Target, a DUF2716 domain-containing protein from Clostridiaceae: MLISDNAEYNAIWNKVYDKLNFKPSCEYRGHSLGGTLPFEIASSYSIYAIENMNEGQIDQMDDLIRKCLICCTSDDRKWYALDWHHSAFVFSPYNIQEQQDTWVDGERYSGGGYNAFFPSFYPDGDYYFFIDEKFENGYLGHPWRQEVWVFGSVVQNEIKKICIELGWKPIK

Starting design, a 74-residue minibinder: VEAEFKQVAKAYRAAKGYDIVSLDVLARIIDLVRSNPASAFSERQRRVLRKYLEDYKLRGVQSDEIREALERLQ

Co-folded model of the target and the binder:
């Protein structure tokens, strides 16, 4: 479900900046001037390089990654699907295929309408973050570094089982 | 088509990362869409190209070429 309330939208993103110490950077890996980490995650986490994925592997992500999110999610727990500076959605991993692109009347910044696209697990244009509503488990897509950061012990273990099939390379 | 899509997507990410509204990248997207039937793209690729074109509209760039490209990607 699209998050259309600006106060709710901003509260969620404030948690991203505060709890994950999110430091957005458009630098490709190895081009960062300060070596600044994009996130600081206090709990256990993993990092994967995804730049060598082929189209067939990307096509498999929706099913494979959804299953990993389900493994750490109680039936009532919701997640946020976040597109940096764009759309934000509340969803359940059990019903992710029911998520649809949504027309929005009146933009937050420029006015007029636009299509709000549900973020993909492949970060193909911007930061795409999938974070449970308690901020205990997350899947963070970094488009410029071509990395996925995963936190939450259960989802980390499930991702580890499929990363080779997806052509991912463990970094941490 | 796949190689051209990957090059366009990379160019879009680079421009977006520097907060540049690149009309050159937009022209490449439009040319890619015009030069191929919609069936040449996977469903994901069509959705990504639609997202890019809608992002240009959101950033204040509108034209009949964008509208027509979006219609072809339906």

The site is rich in acidic and aromatic residues. Binder helix 3 runs from target E55 and I58, past D124, to a surface formed by target D83, H86, D101, N115, F117 and Y114. Binder helix 1 lies against the target loops carrying D124, G125, D126 and W144. All structures here are computed, and each change in binding reflects how a prediction model rates the interface, with nothing measured. Mutations are always in the binder, and each mutant is compared with its parent, the best design up to that point.

Our model suggests that R44N with V48T hinders recognition of the target. Binder R44 forms salt bridges with target E55 and D124, whereas the shorter, neutral asparagine keeps only the contact with target I58. T48 adds a hydrogen bond to target D124, which valine simply rests against, but this probably cannot repay the lost charge pairing.

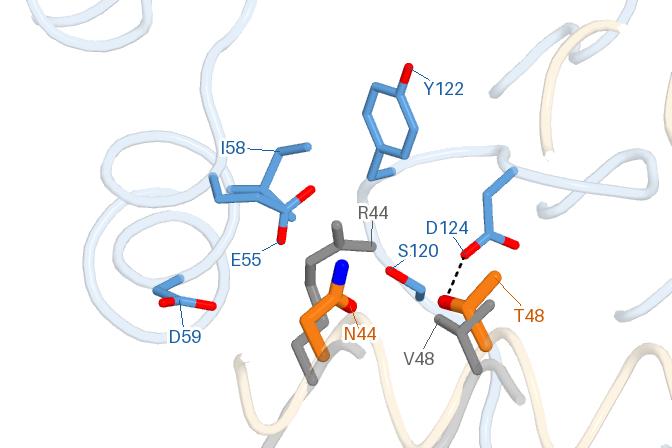
R44N and V48T near target E55, I58 and D124, with old side chains in gray, new ones in orange and target residues in blue. Dashes in these pictures mark polar contacts in a single prediction; a bond that most other predictions lack is treated as absent in the text.

The predicted outcome for Y12F, R44E and D55S is a large loss, and the model cannot place the mutant reliably. In the parent, Y12 lies against target G125 and D55 hydrogen-bonds to target H86. R44E would put a negative charge between target E55 and D124, making repulsion a likely contributor, though the mutations are not tested separately.

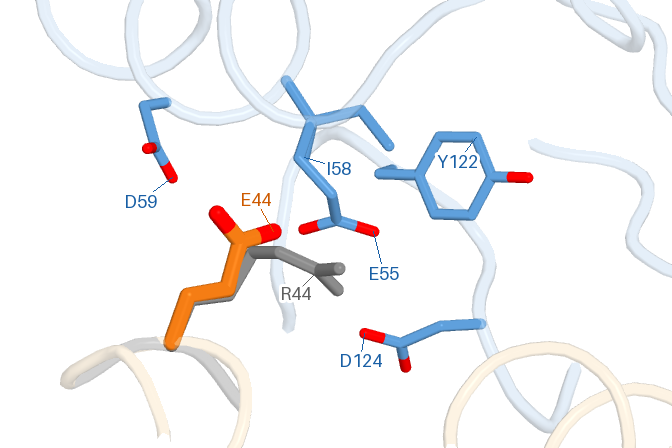
R44E, overlaid on the parent's pose, near target E55, I58 and D124.

With G17Q and L58M in place, the binder is predicted to bind better. G17 only grazes target C26 and W144, while glutamine supplies a side chain to lay against the tryptophan. The flexible M58 keeps leucine's contact with target Y114 and also reaches Y109. Either added contact with an aromatic ring could help, and this mutant becomes the parent.

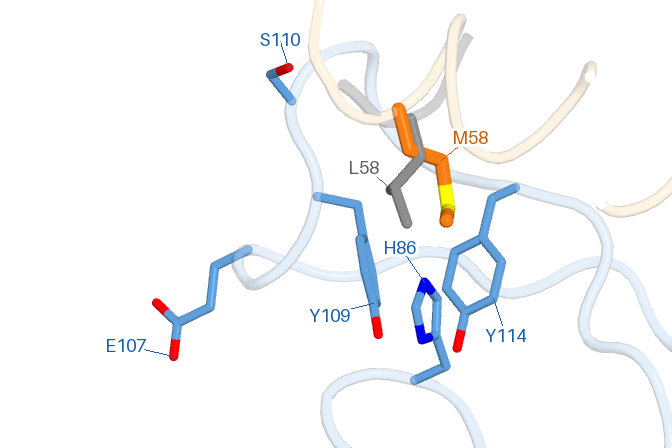
L58M near target H86, Y109 and Y114.

Modelled binding by the Q17G, E65G mutant trails the parent's by a wide margin. Position 17 all but loses target W144, and binder Y12 loses its contact with target G125. E65 has no lasting contact with the target, but glycine there could loosen helix 4, so the loss may have more than one source.

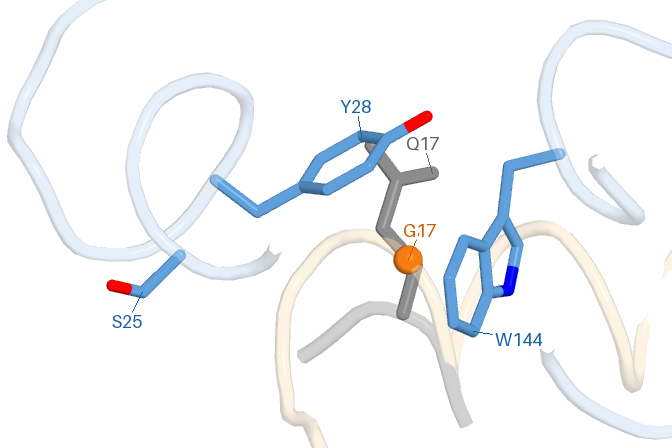
Q17G near target S25, Y28 and W144.

The bottom line on K16N with E54K is improved predicted binding. Position 16 trades a salt bridge with target D126 and contact with W144 for a hydrogen bond to the target G125 backbone. E54 sits against target N115 and F117, whereas K54 reaches target D101, forming a salt bridge and a backbone hydrogen bond, and lies along W103. Binder R50 also pairs with target D101, and binder K57 meets W103. The charge reversal plausibly suits this acidic spot, and both mutations are carried forward.

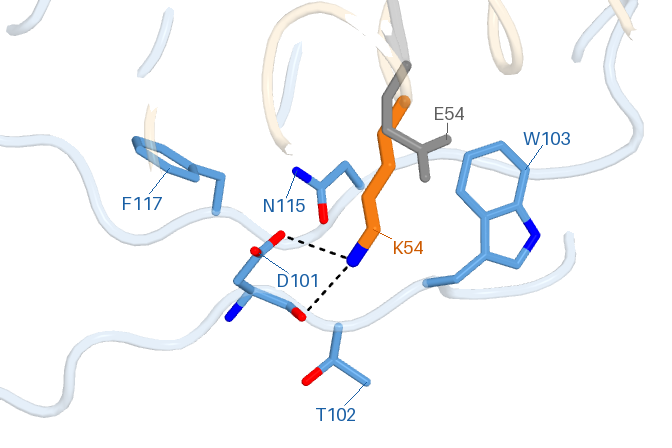
E54K near target D101, W103, N115 and F117.

Benchmarked against this new parent, the N16K, S22D, K51Y mutant ranks about equally for predicted binding. K16 recovers the salt bridge with target D126. Y51 replaces lysine's salt bridge to target D83 with a hydrogen bond, keeps target F117 and Y128, and adds G125. Position 22 makes no regular contact either way. The exchanges may balance out, and the parent stays.

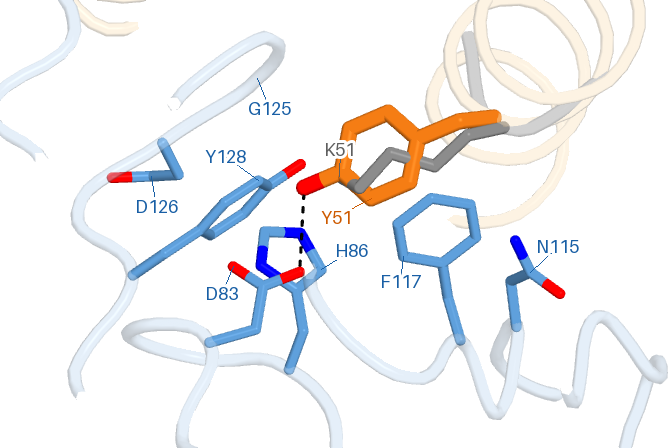
K51Y near target D83, F117, G125 and Y128.

The model suggests that N16P with D19W weakens recognition. Both new residues touch target C26, but the hydrogen bond from N16 to target G125 disappears, as does the contact between Q17 and target W144. Proline lacks a backbone NH and may distort this end of helix 1.

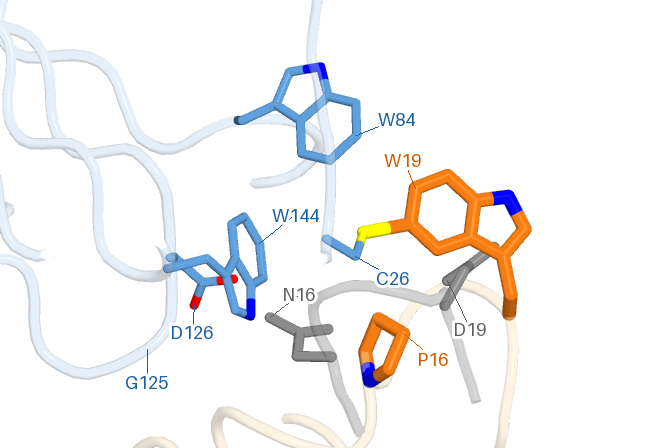
N16P and D19W near target C26, G125 and W144.

For V48K with K51W, the computed outcome is a large loss. K48 adds a salt bridge to target D124 and a hydrogen bond to Y128. W51 gives up lysine's salt bridge but hydrogen-bonds to target D83 and spreads over H86, F117, G125 and D126. These contacts look favorable and do not explain the result, although two larger side chains a turn apart might crowd the interface.

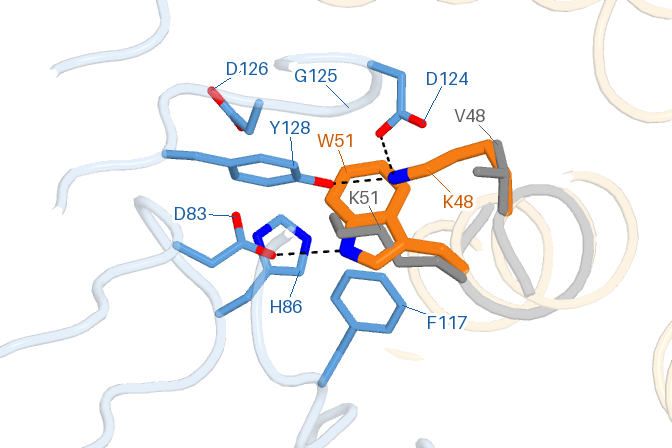
V48K and K51W near target D83, F117, D124 and Y128.

Carrying N16E, D55S and K57R, the binder is expected to bind far worse. E16 loses the hydrogen bond to target G125 and brings a like charge close to target D126. S55 gives up aspartate's faint contacts with target H86 and N115, and R57 leaves target W103. Binder R50 also loses its salt bridge to target D101, so repulsion and lost contacts may both count.

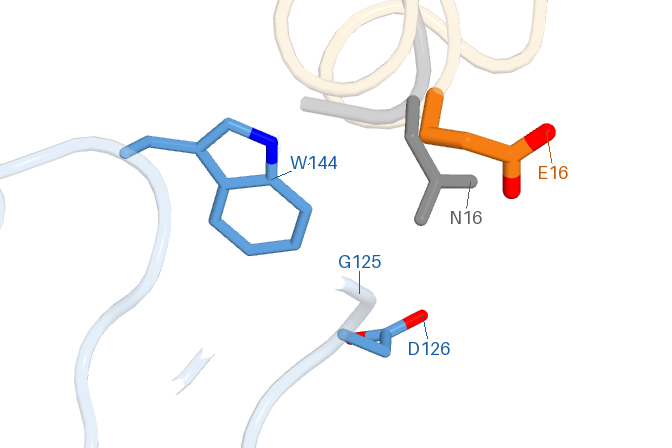
N16E near target G125, D126 and W144.

Predicted binding by the N16K, Q17G mutant falls short of the parent's. K16 again pairs with target D126, but G17 hardly reaches target W144. Glycine at 17 has now appeared in two losing mutants, which suggests that a side chain against this tryptophan is useful.

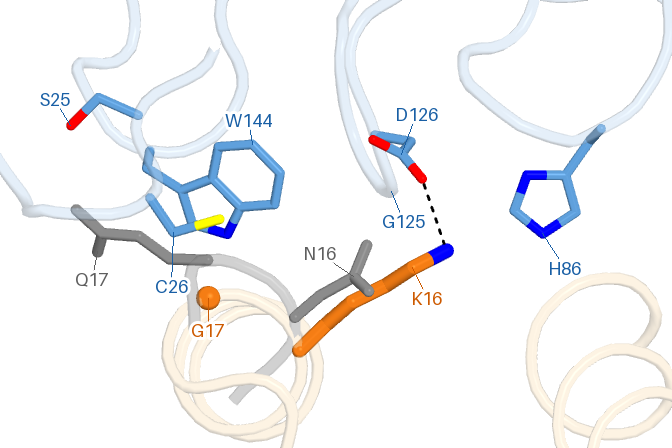
N16K and Q17G near target G125, D126 and W144.

The verdict on K54L with G60L is much poorer predicted binding. Leucine at 54 touches target F117 but cannot make lysine's salt bridge or hydrogen bond to D101. Binder R50 and K57 also let go of target D101 and W103, respectively, hinting that K54 supports its neighbors. L60 finds no stable contact where glycine brushes target S110 and G111, and it may strain the binder's loop.

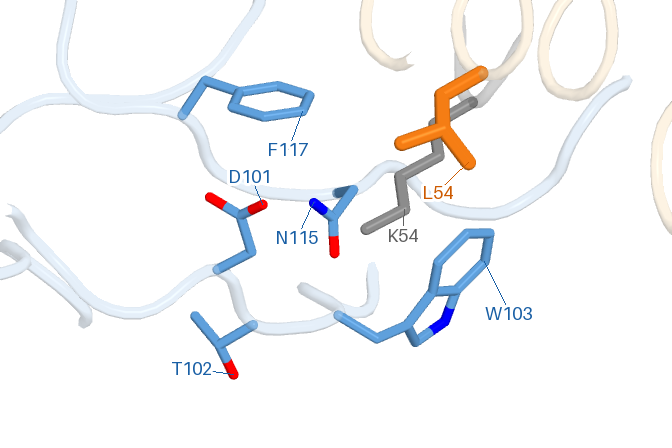
K54L near target D101, W103 and F117.

Set against the parent, the K6H, R47E mutant ranks far lower for predicted binding, with no dependable docked position. K6 only skims target E55. R47, however, lies on target F117 and hydrogen-bonds to the backbone of Q100 and F118. Glutamate cannot donate such bonds and would sit near target D101, so R47E is the likelier cause.

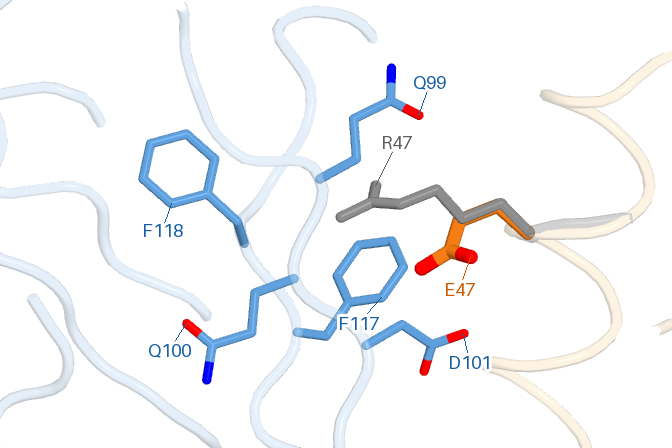
R47E, overlaid on the parent's pose, near target Q100, D101, F117 and F118.

Our model suggests that N16K, K51Y and R72K together enhance recognition. K16 pairs with target D126 and touches W144, while Y51 again hydrogen-bonds to target D83 and nestles among F117, G125 and Y128. The earlier mutant with N16K and K51Y only matched this same parent. It had S22D instead of R72K, and neither position holds a contact with the target, so the interface offers little explanation for the difference. All three mutations pass into the new parent.

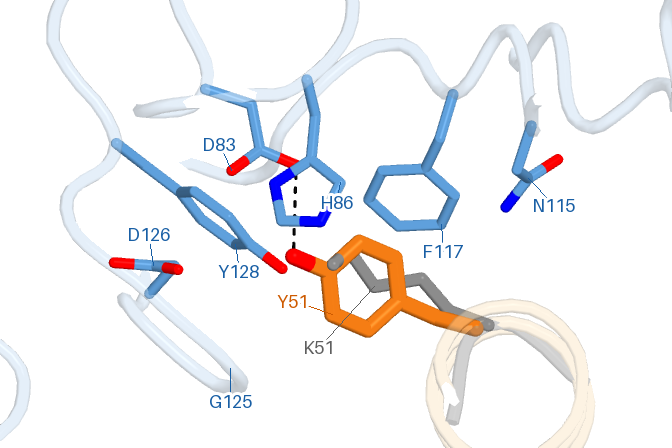
K51Y near target D83, F117, G125 and Y128.

The modelled outcome for Y18S with R47L is a steep loss, leaving the binder's placement uncertain. Y18 is only lightly in touch with target C26 and G30, whereas R47 hydrogen-bonds to target Q99 and the backbone of Q100 and F118. Leucine removes those donors without adding a negative charge, which suggests that arginine's own bonds matter, though Y18S may contribute.

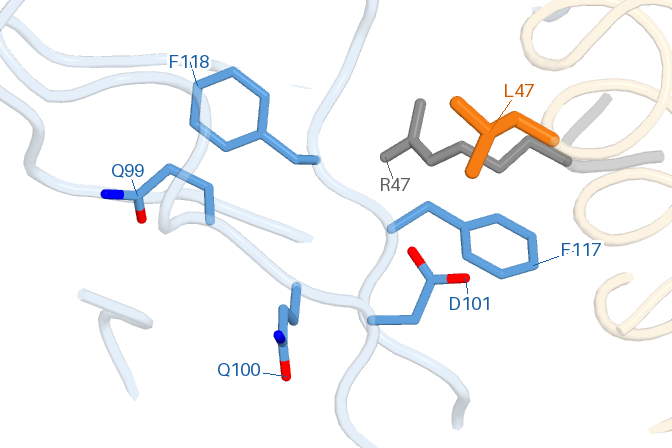
R47L near target Q99, Q100, F117 and F118.

With Q17A, Y18K and Y51R, the binder is predicted to bind much worse, and no convincing complex emerges. Alanine shortens the side chain that meets target W144, K18 replaces a ring at the interface's edge, and arginine removes the ring beside target F117 and Y128. Since lysine serves at 51 in earlier parents, positive charge alone is an unlikely explanation.

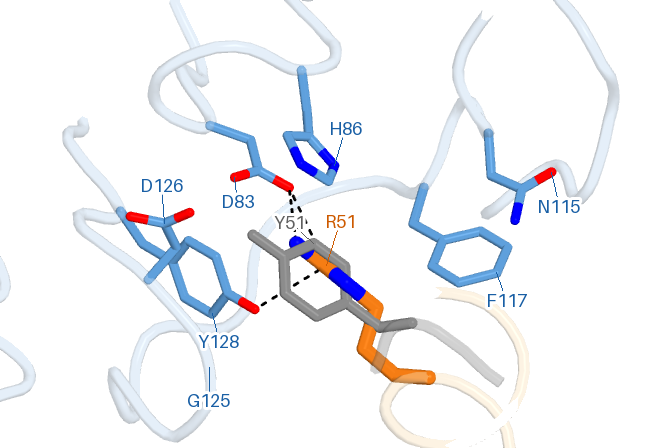
Y51R near target D83, F117, G125 and Y128.

Computed binding by the R13Y, R44K mutant lags far behind the parent's, and the model settles on no reliable arrangement. R13 stretches along target D124, P143 and W144, where a rigid ring may fit poorly. K44 keeps the charge but lacks arginine's broad, forked tip, which may be needed to bridge target E55 and D124 together.

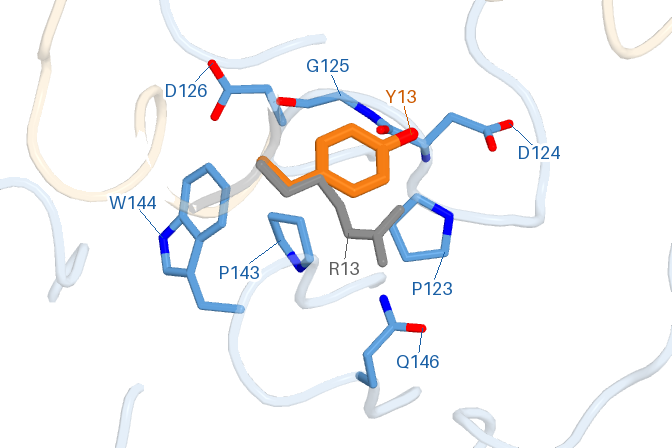
R13Y, overlaid on the parent's pose, near target D124, P143 and W144.

The upshot of E2G, R13L and Y51M is far poorer predicted binding, again without a trustworthy placement. G2 removes a like charge near target E55, but L13 loses the positive charge beside target D124, and M51 cannot reproduce tyrosine's hydrogen bond to target D83. Those losses plausibly outweigh any relief from repulsion.

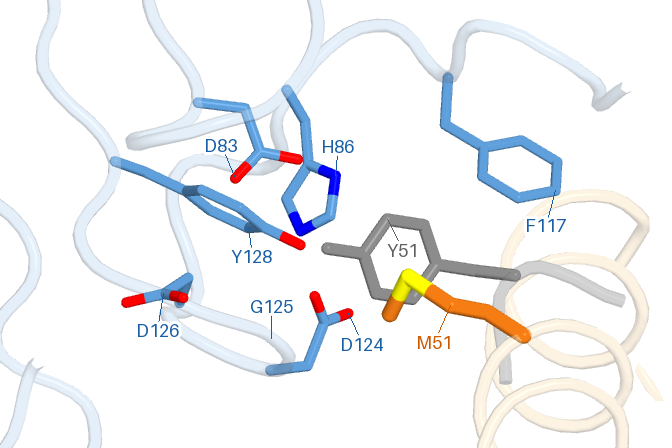
Y51M near target D83, F117 and Y128.

The best design overall is the parent established by N16K, K51Y and R72K: VEAEFKQVAKAYRAAKQYDIVSLDVLARIIDLVRSNPASAFSERQRRVLRYYLKDYKMRGVQSDEIREALEKLQ

It differs from the start by G17Q, K51Y, E54K, L58M and R72K, with position 16 back to its original lysine. Its predicted binding is far better than the starting design's, and the model is confident in its interface.

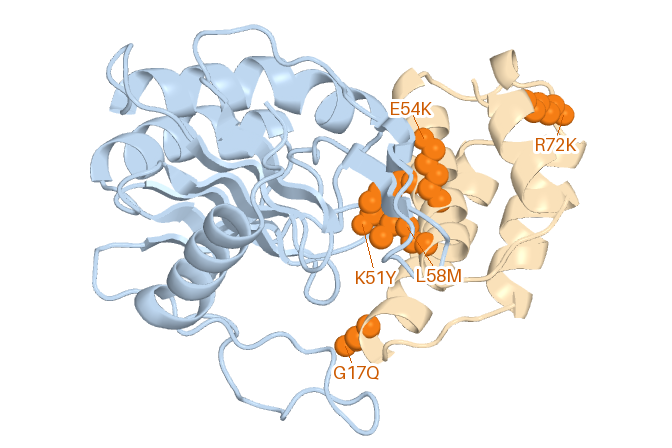
The final complex, with the target in pale blue, the binder in pale orange and side chains that differ from the start as orange spheres.

For this target, the predictions favor long, positively charged side chains along binder helix 3: arginine at 44 between target E55 and D124, arginine at 47 against the backbone of target Q100 and F118, and R50 and K54 at target D101. Position 51 suits tyrosine or lysine, each able to engage target D83 while lying against F117 and Y128. Valine at 48 fits beside target D124, aspartate at 55 meets target H86, and K57 and M58 cover target W103 and Y114. On helix 1, the model favors arginine at 13 and glutamine at 17 against target W144, with lysine or asparagine at 16 facing the target G125–D126 loop.

The predictions disfavor acidic residues at binder positions 16, 44 and 47, replacing the arginines at 13, 44 or 47, leucine at 54, proline at 16, glycine at 17, and enlarging 48 and 51 together. Because every mutant combines mutations, these preferences are inferences, firmest where several mutants agree.